# Minibinder mutations against a Methylobacterium resolvase

The target is a resolvase from Methylobacterium nonmethylotrophicum.

Target sequence: MAGKMKTGIDPFACKGRQTSIQVRRERARQHAAHVTPVINEVRAGGAMTLRAVADALNARGIPTARGRQWSATQVRRVMTWTA

Starting binder sequence: SELLELAGLAEDDVENLVESVEEGMSEEEVVEIALDVREDKGLPDGSEAEQRARFRRFFAAVKAQLAAQ

The predicted pose of the binder on its target:
């Protein structure tokens, strides 16, 4: 579980939560846009499955938006954001 | 652990699906991602309808856990 538990005791916390979701979506889309060319490159090099793409990104040392390792799910999520 | 059993995916994949829900992806988007990941791993069992229902339950469970926080 993420250790970033909310401490929102302010009535604006719900409003700020809305804004926070929009910020997270935009950051995810920006990161996806930066990673997509690399994904295309590794696919051209023979990585044909979501897992193979994830392994290639990890081998290159490219972190996800949250600084984690790539998984098949994260690769598929990037495709959702850039579609 | 319930989420892991529902998804039938590796722990890091499940964690990433939870992140998708946190980022506000719709149920249908999350379900489609999960189905594609299972197909990519060669793991589909049961009909597509059964798998979709399974991942809708997964999504609901994630939403419930996030709402409880």
């Amino acid at each position: 579980m993420a250790g970033k538990m909310k401490t929102g005791i302010d009535p604006f916390a719900c409003k700020g939560r809305q804004t926070s979701i929009q910020v997270r979506r935009e950051r995810a889309r920006q990161h996806a846009a930066h990673v997509t060319p690399v994904i295309n490159e590794v696919r051209a090099g023979g990585a044909m499955t979501l897992r193979a793409v994830a392994d290639a990104l990890n081998a290159r040392g490219i972190p996800t938006a949250r600084g984690r390792q790539w998984s098949a799910t994260q690769v598929r999520r990037v495709m959702t954001w850039t579609a | 652990s319930e989420l892991l059993e529902l998804a039938g995916l590796a722990e890091d994949d499940v964690e990433n699906l939870v992140e998708s829900v946190e980022e506000g992806m719709s149920e249908e988007e999350v379900v489609e991602i999960a189905l594609d990941v299972r197909e990519d791993k060669g793991l589909p069992d049961g009909s597509e309808a059964e798998q979709r229902a399974r991942f809708r339950r997964f999504f609901a469970a994630v939403k419930a856990q996030l709402a409880a926080q």

All structures here, and all verdicts on whether a mutation helps or hurts binding, come from computation rather than measurement.

## The binder's C-terminus and helix 3

Gln69Ala, at the binder's last residue, is predicted to leave the complex about as stable as with the starting design. Neither the glutamine nor the alanine keeps a steady contact with the target, so trimming this side chain appears to take nothing from the interface. The starting design remains the running best.

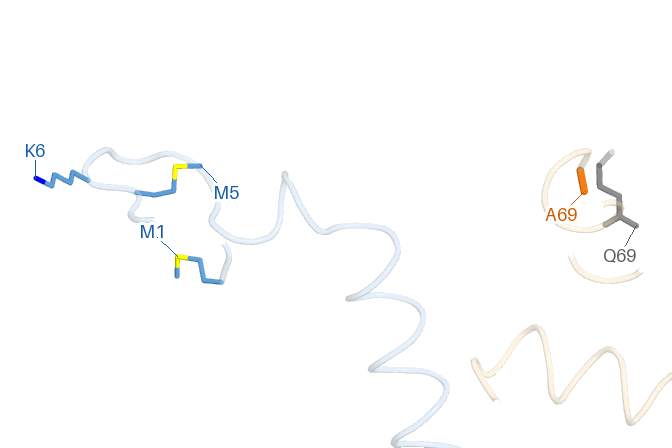
Gln69Ala, with the old side chain in gray, the new one in orange, and target Met1, Met5 and Lys6 in blue. Dashes in these pictures mark polar contacts in a single prediction; a bond that most other predictions lack is treated as absent in the text.

Val37Leu, in binder helix 3, is predicted to destabilize the complex and is not kept. The valine rests against target Ala72 and Thr73, whereas the leucine variant cannot be placed on the target with confidence, so its contacts are unknown. Leucine is also hydrophobic, but it is longer and branches farther from the backbone. One plausible reading is that this spot has room only for a compact side chain.

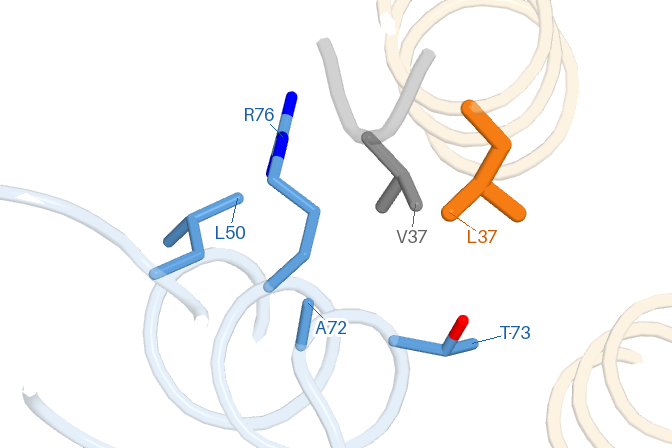
Val37Leu, shown with target Leu50, Ala72, Thr73 and Arg76.

## Binder helix 2 and the loop after it

Asp12Gln, in binder helix 2, makes no appreciable difference to predicted stability. The aspartate only grazes target Ser71, and the longer glutamine brushes both Ser71 and Gln69 of the target. The negative charge seems to contribute little at this edge of the interface. The running best keeps Asp12.

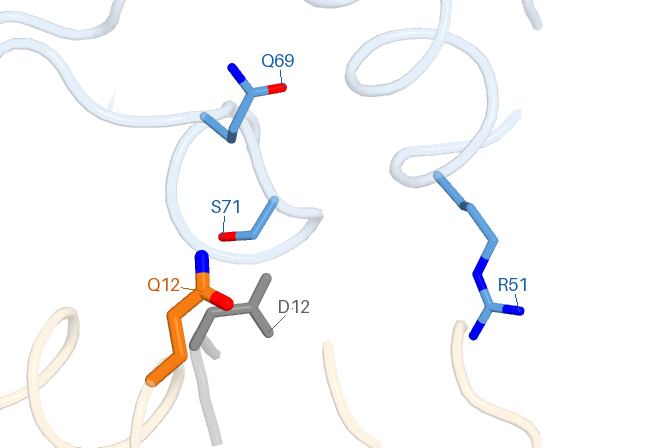
Asp12Gln, shown with target Arg51, Gln69 and Ser71.

In the loop after binder helix 2, Met25Glu is predicted to destabilize the complex. The methionine lies against target Arg77, Thr80 and Trp81, while the glutamate variant yields no reliable binding geometry. A flexible, nonpolar side chain suits a tryptophan ring and the aliphatic parts of arginine and threonine. A carboxylate probably cannot replace that packing, even with an arginine nearby. Met25 stays.

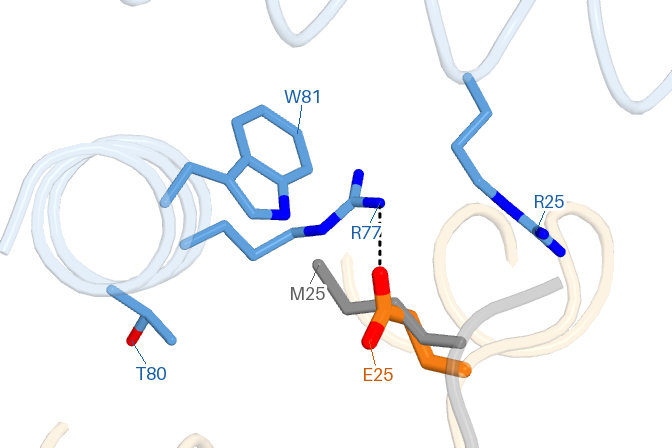
Met25Glu, shown with target Arg25, Arg77, Thr80 and Trp81.

Asp12Asn is predicted neither to stabilize nor to destabilize the complex, and is not carried forward. Asparagine keeps roughly the shape of aspartate without the charge, and makes the same glancing contact with target Ser71. Taken with the glutamine variant, this suggests that binder position 12 accepts a range of polar side chains.

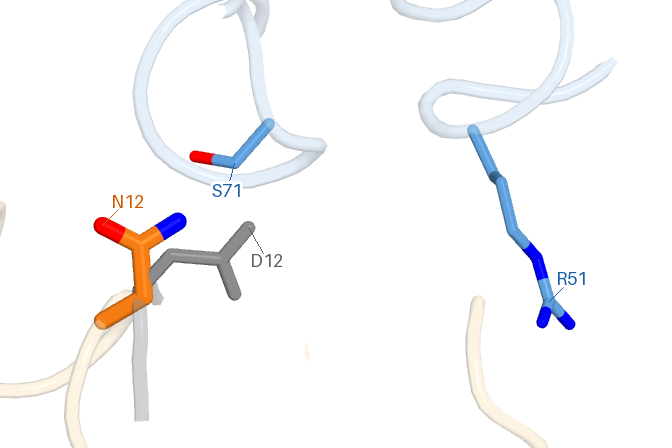
Asp12Asn, shown with target Arg51 and Ser71.

With Glu15Lys, a turn farther along binder helix 2, predicted stability is essentially unchanged. The glutamate forms a salt bridge with target Arg68, whereas the lysine hardly reaches that residue. Reversing a charge beside an arginine might be expected to cost something, and the contacts do not explain why it does not. The running best retains Glu15.

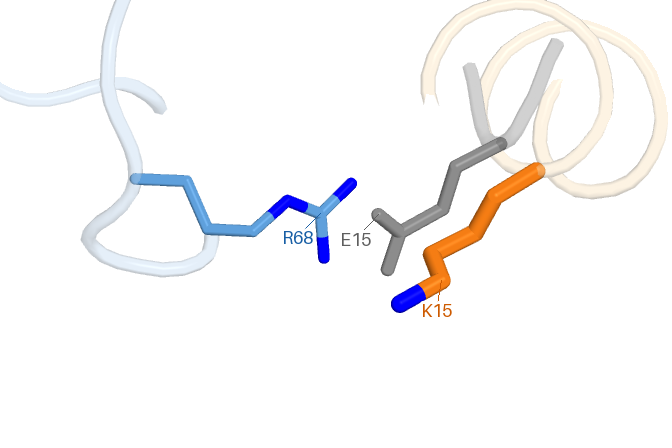
Glu15Lys, shown with target Arg68.

## The C-terminus and the contact with target Leu50

Gln69Met leaves the predicted stability of the complex where it is. Like the glutamine it replaces, the methionine at the binder's tip finds no lasting partner on the target. A nonpolar side chain presumably offers little without a surface to cover, and the mutation is set aside.

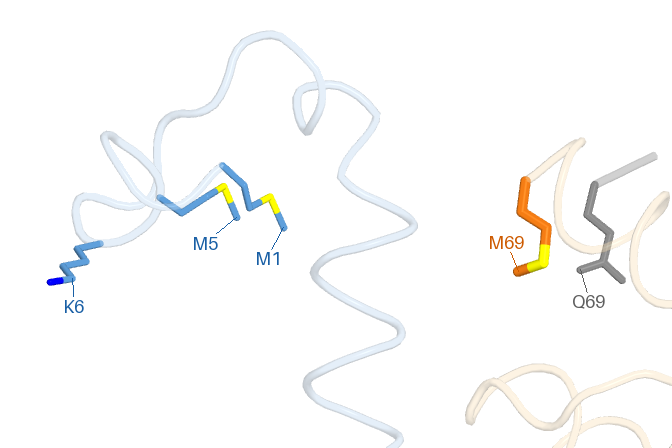
Gln69Met, shown with target Met1, Met5 and Lys6.

Asp40Gly, in binder helix 3, is predicted to be about neutral for the complex. The aspartate hydrogen-bonds to the backbone of target Leu50 and Arg51 and leans on Leu50. Glycine keeps none of this, although binder Ile33 gains a contact with target Thr80. Either the new packing offsets the loss, or the aspartate's bonds are worth less than they appear. Asp40 remains in the running best.

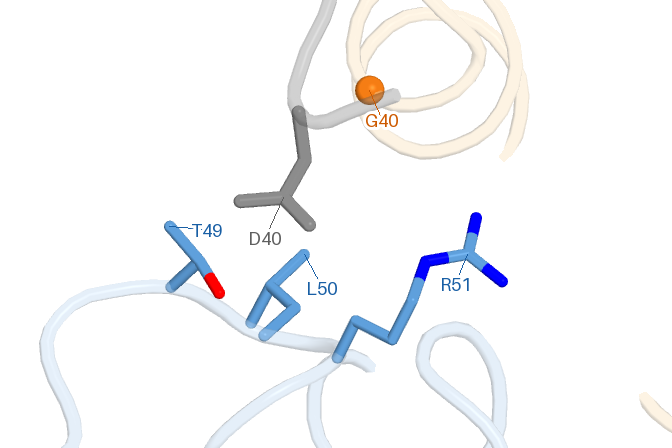
Asp40Gly, shown with target Thr49, Leu50 and Arg51.

## Helix 2 against the target from Arg66 to Arg77

Asn16Asp, in binder helix 2, is predicted to stabilize the complex, and this variant becomes the running best. Like the asparagine, the aspartate hydrogen-bonds to target Ser71 and Gln74 and sits against Thr73 and Gln74. It also adds a salt bridge to target Arg66, while binder Glu22 loses its own bridge to that arginine. The likely benefit is that a side chain of nearly the same shape preserves the polar fit while bringing negative charge to an arginine-rich surface.

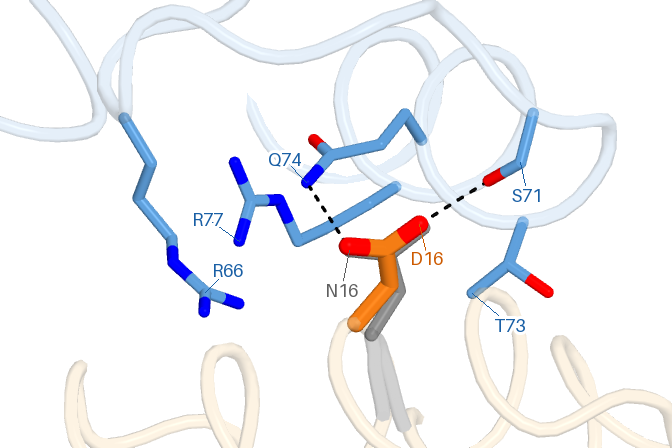
Asn16Asp, shown with target Arg66, Ser71, Thr73, Gln74 and Arg77.

Asp13Glu, a turn earlier in the same helix, is predicted to stabilize the complex greatly, and joins Asn16Asp in the running best. The aspartate packs against target Thr73 and hydrogen-bonds to both its side chain and its backbone. In this model the glutamate keeps only the packing. Elsewhere, binder Glu22 regains its salt bridge with target Arg66, and binder Glu23 comes to rest against target Trp81.

The local contacts alone do not account for so large a gain. The extra methylene may let helix 2 settle more favorably along the target, which would fit the contacts gained at its far end.

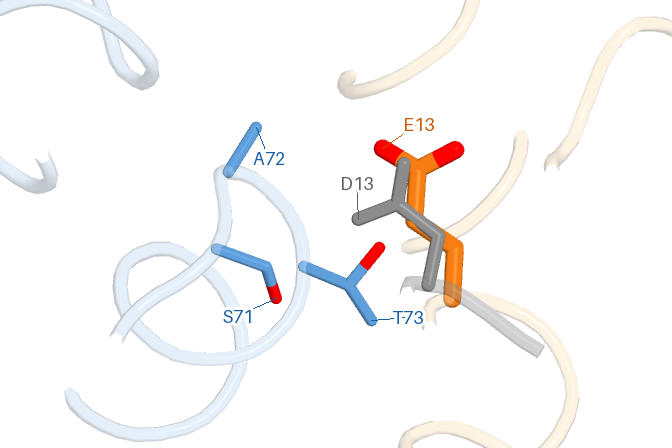
Asp13Glu, shown with target Ser71, Ala72 and Thr73.

Glu19Pro, also in binder helix 2, is predicted to destabilize the complex severely and is dropped. The glutamate is a hub, forming salt bridges with target Arg66, Arg68 and Arg77, lying against Arg66 and Arg77, and hydrogen-bonding to Gln74. Proline holds no steady contact with the target. Binder Asp16 also loses the salt bridge that it makes with target Arg68 in the running best.

Proline both removes the charge and lacks the backbone NH that a helix uses for hydrogen bonding. Lost pairing and a distorted helix probably each contribute, but this variant cannot separate them.

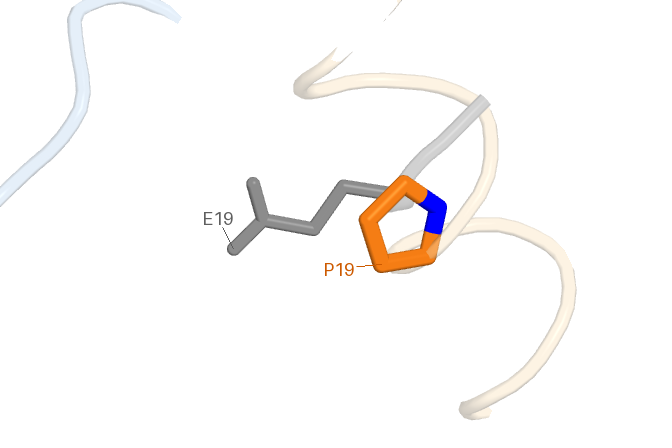
Glu19Pro, with the old binder laid onto the new pose and no target residue close enough to draw.

## The patch around target Thr80 and Trp81

For Glu29Gln, in binder helix 3, the prediction is a stabilized complex, and the mutation is carried forward with Asp13Glu and Asn16Asp. Glutamate and glutamine both lie against target Thr80, and the only other change is the loss of a backbone hydrogen bond between binder Gly24 and target Arg25. The contacts therefore give no clear reason for the gain. Possibly a neutral amide is easier to shield from water than a carboxylate with no positive partner on the target.

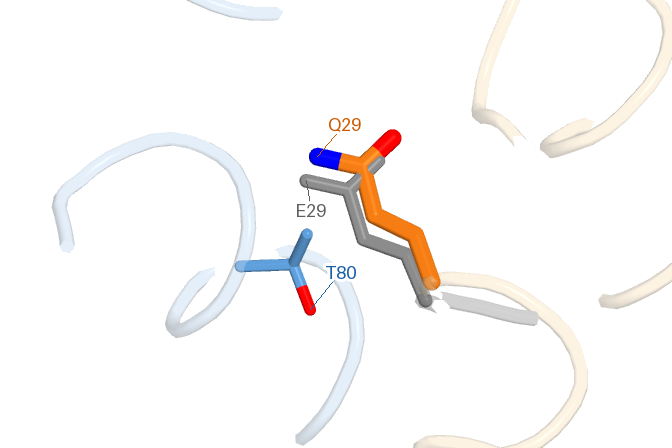
Glu29Gln, shown with target Thr80.

Glu23Asp, at the end of binder helix 2, has no clear effect on predicted stability. The glutamate touches target Ala28 and Trp81, hydrogen-bonds to Trp81 and pairs with Arg77. The shorter aspartate gives up Ala28 and Trp81 but forms salt bridges with both Arg66 and Arg77 of the target, while binder Glu13 gains a hydrogen bond to the backbone of target Ala72. This looks like an even trade of packing for polar contacts, and Glu23 is retained.

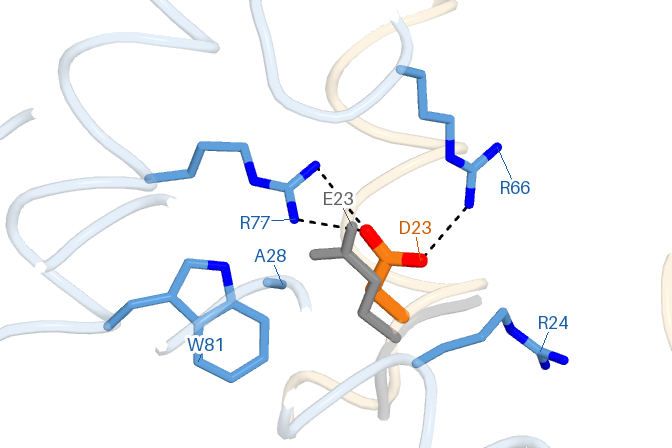
Glu23Asp, shown with target Arg24, Ala28, Arg66, Arg77 and Trp81.

## Binder helices 4 and 3, and the contact with target Arg68

Ala61Glu, in binder helix 4, is predicted to destabilize the complex sharply. Neither residue has a steady contact with the target. Even so, binder Glu13 loses the hydrogen bonds it makes in the current running best, to target Ser71 and to the side chain and backbone of Thr73. A larger, charged residue may disturb how the binder's helices fit together, shifting the binding face indirectly. Ala61 stays.

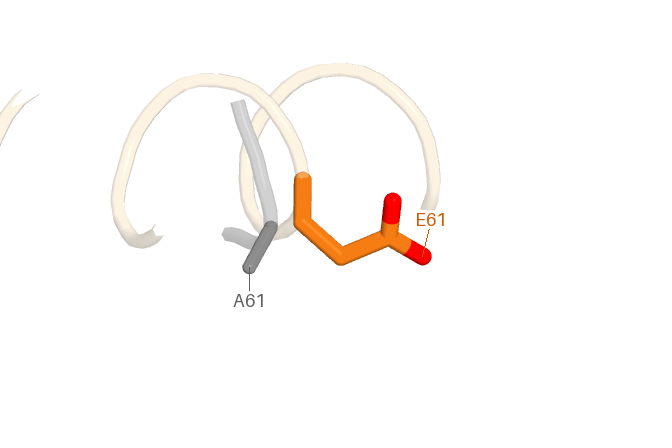
Ala61Glu, with the old binder superimposed on the new pose and no target residue near enough to show.

Arg38Ala, in binder helix 3, brings a large predicted destabilization of the complex and is not adopted. Neither arginine nor alanine steadily engages the target, so interface contacts do not explain the result. The arginine may support the binder's own fold, through internal salt bridges or packing that alanine cannot supply.

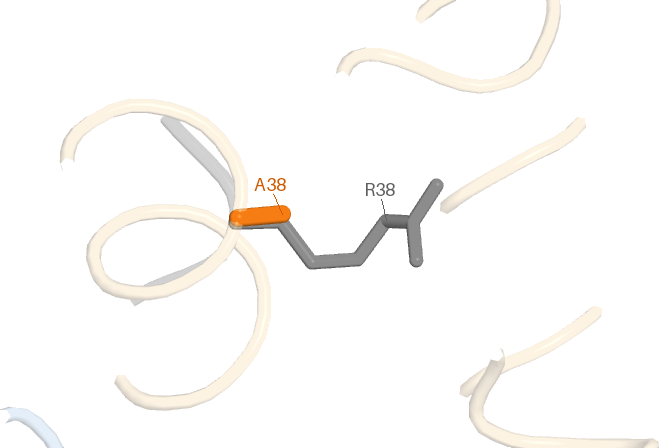
Arg38Ala, with no target residue close enough to draw.

Glu15Asn, in binder helix 2, is predicted to destabilize the complex, so Glu15 is kept. The glutamate's salt bridge with target Arg68 disappears, the asparagine finds no steady partner, and binder Asp16 loses its bridge to Arg68 as well. Loss of the acid alone is an incomplete explanation, because Glu15Lys is tolerated in the starting design. That design has Asn16, however, so position 15 may matter more once Asp16 shares the arginine. Asparagine also favors helices less than either glutamate or lysine.

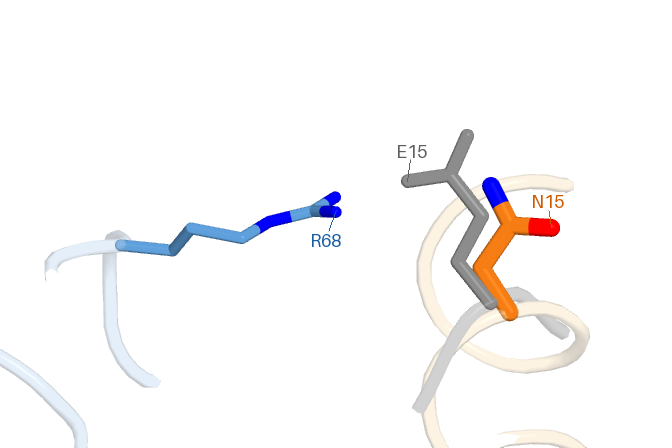
Glu15Asn, shown with target Arg68.

## The whole interface

The best design overall carries Asp13Glu, Asn16Asp and Glu29Gln. It is predicted to form a far more stable complex than the starting design, and its interface is modelled with confidence.

Final binder sequence: SELLELAGLAEDEVEDLVESVEEGMSEEQVVEIALDVREDKGLPDGSEAEQRARFRRFFAAVKAQLAAQ

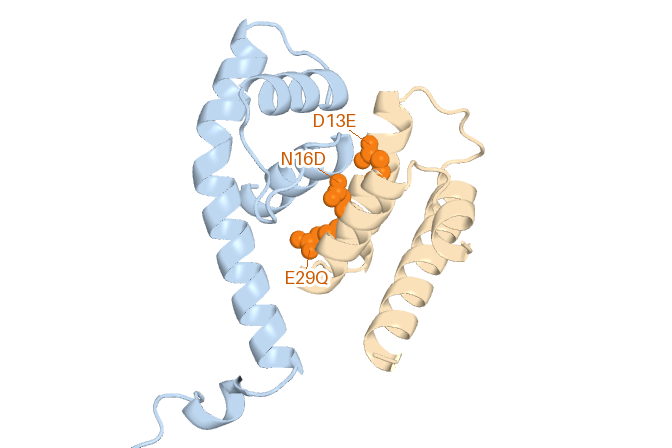
The whole final complex, with the target in pale blue, the binder in pale orange and the side chains that differ from the start as orange spheres.

The predictions favor an acidic binder helix 2 facing target Arg66, Arg68 and Arg77. Binder Glu19 reaches each of these arginines, supported by Glu15, Asp16, Glu22 and an acid of either length at position 23. Beside target Ser71, Thr73 and Gln74, the binder does better with aspartate than asparagine at position 16, and much better with glutamate than aspartate at position 13.

Next to this charged strip, the predictions favor uncharged packing: binder Met25 against target Arg77, Thr80 and Trp81, Gln29 against target Thr80, and a compact Val37 against target Ala72 and Thr73. Binder Leu17, Ser20, Ile33 and Asp36 also contact the target, but like Glu22 they are untested. Binder positions 12, 40 and 69 tolerate the substitutions tried.

The binder changes that the predictions advise against are proline at position 19, glutamate at 25, leucine at 37, and asparagine at 15 alongside Asp16. They also favor keeping Arg38 and Ala61, which appear to matter greatly without steadily touching the target.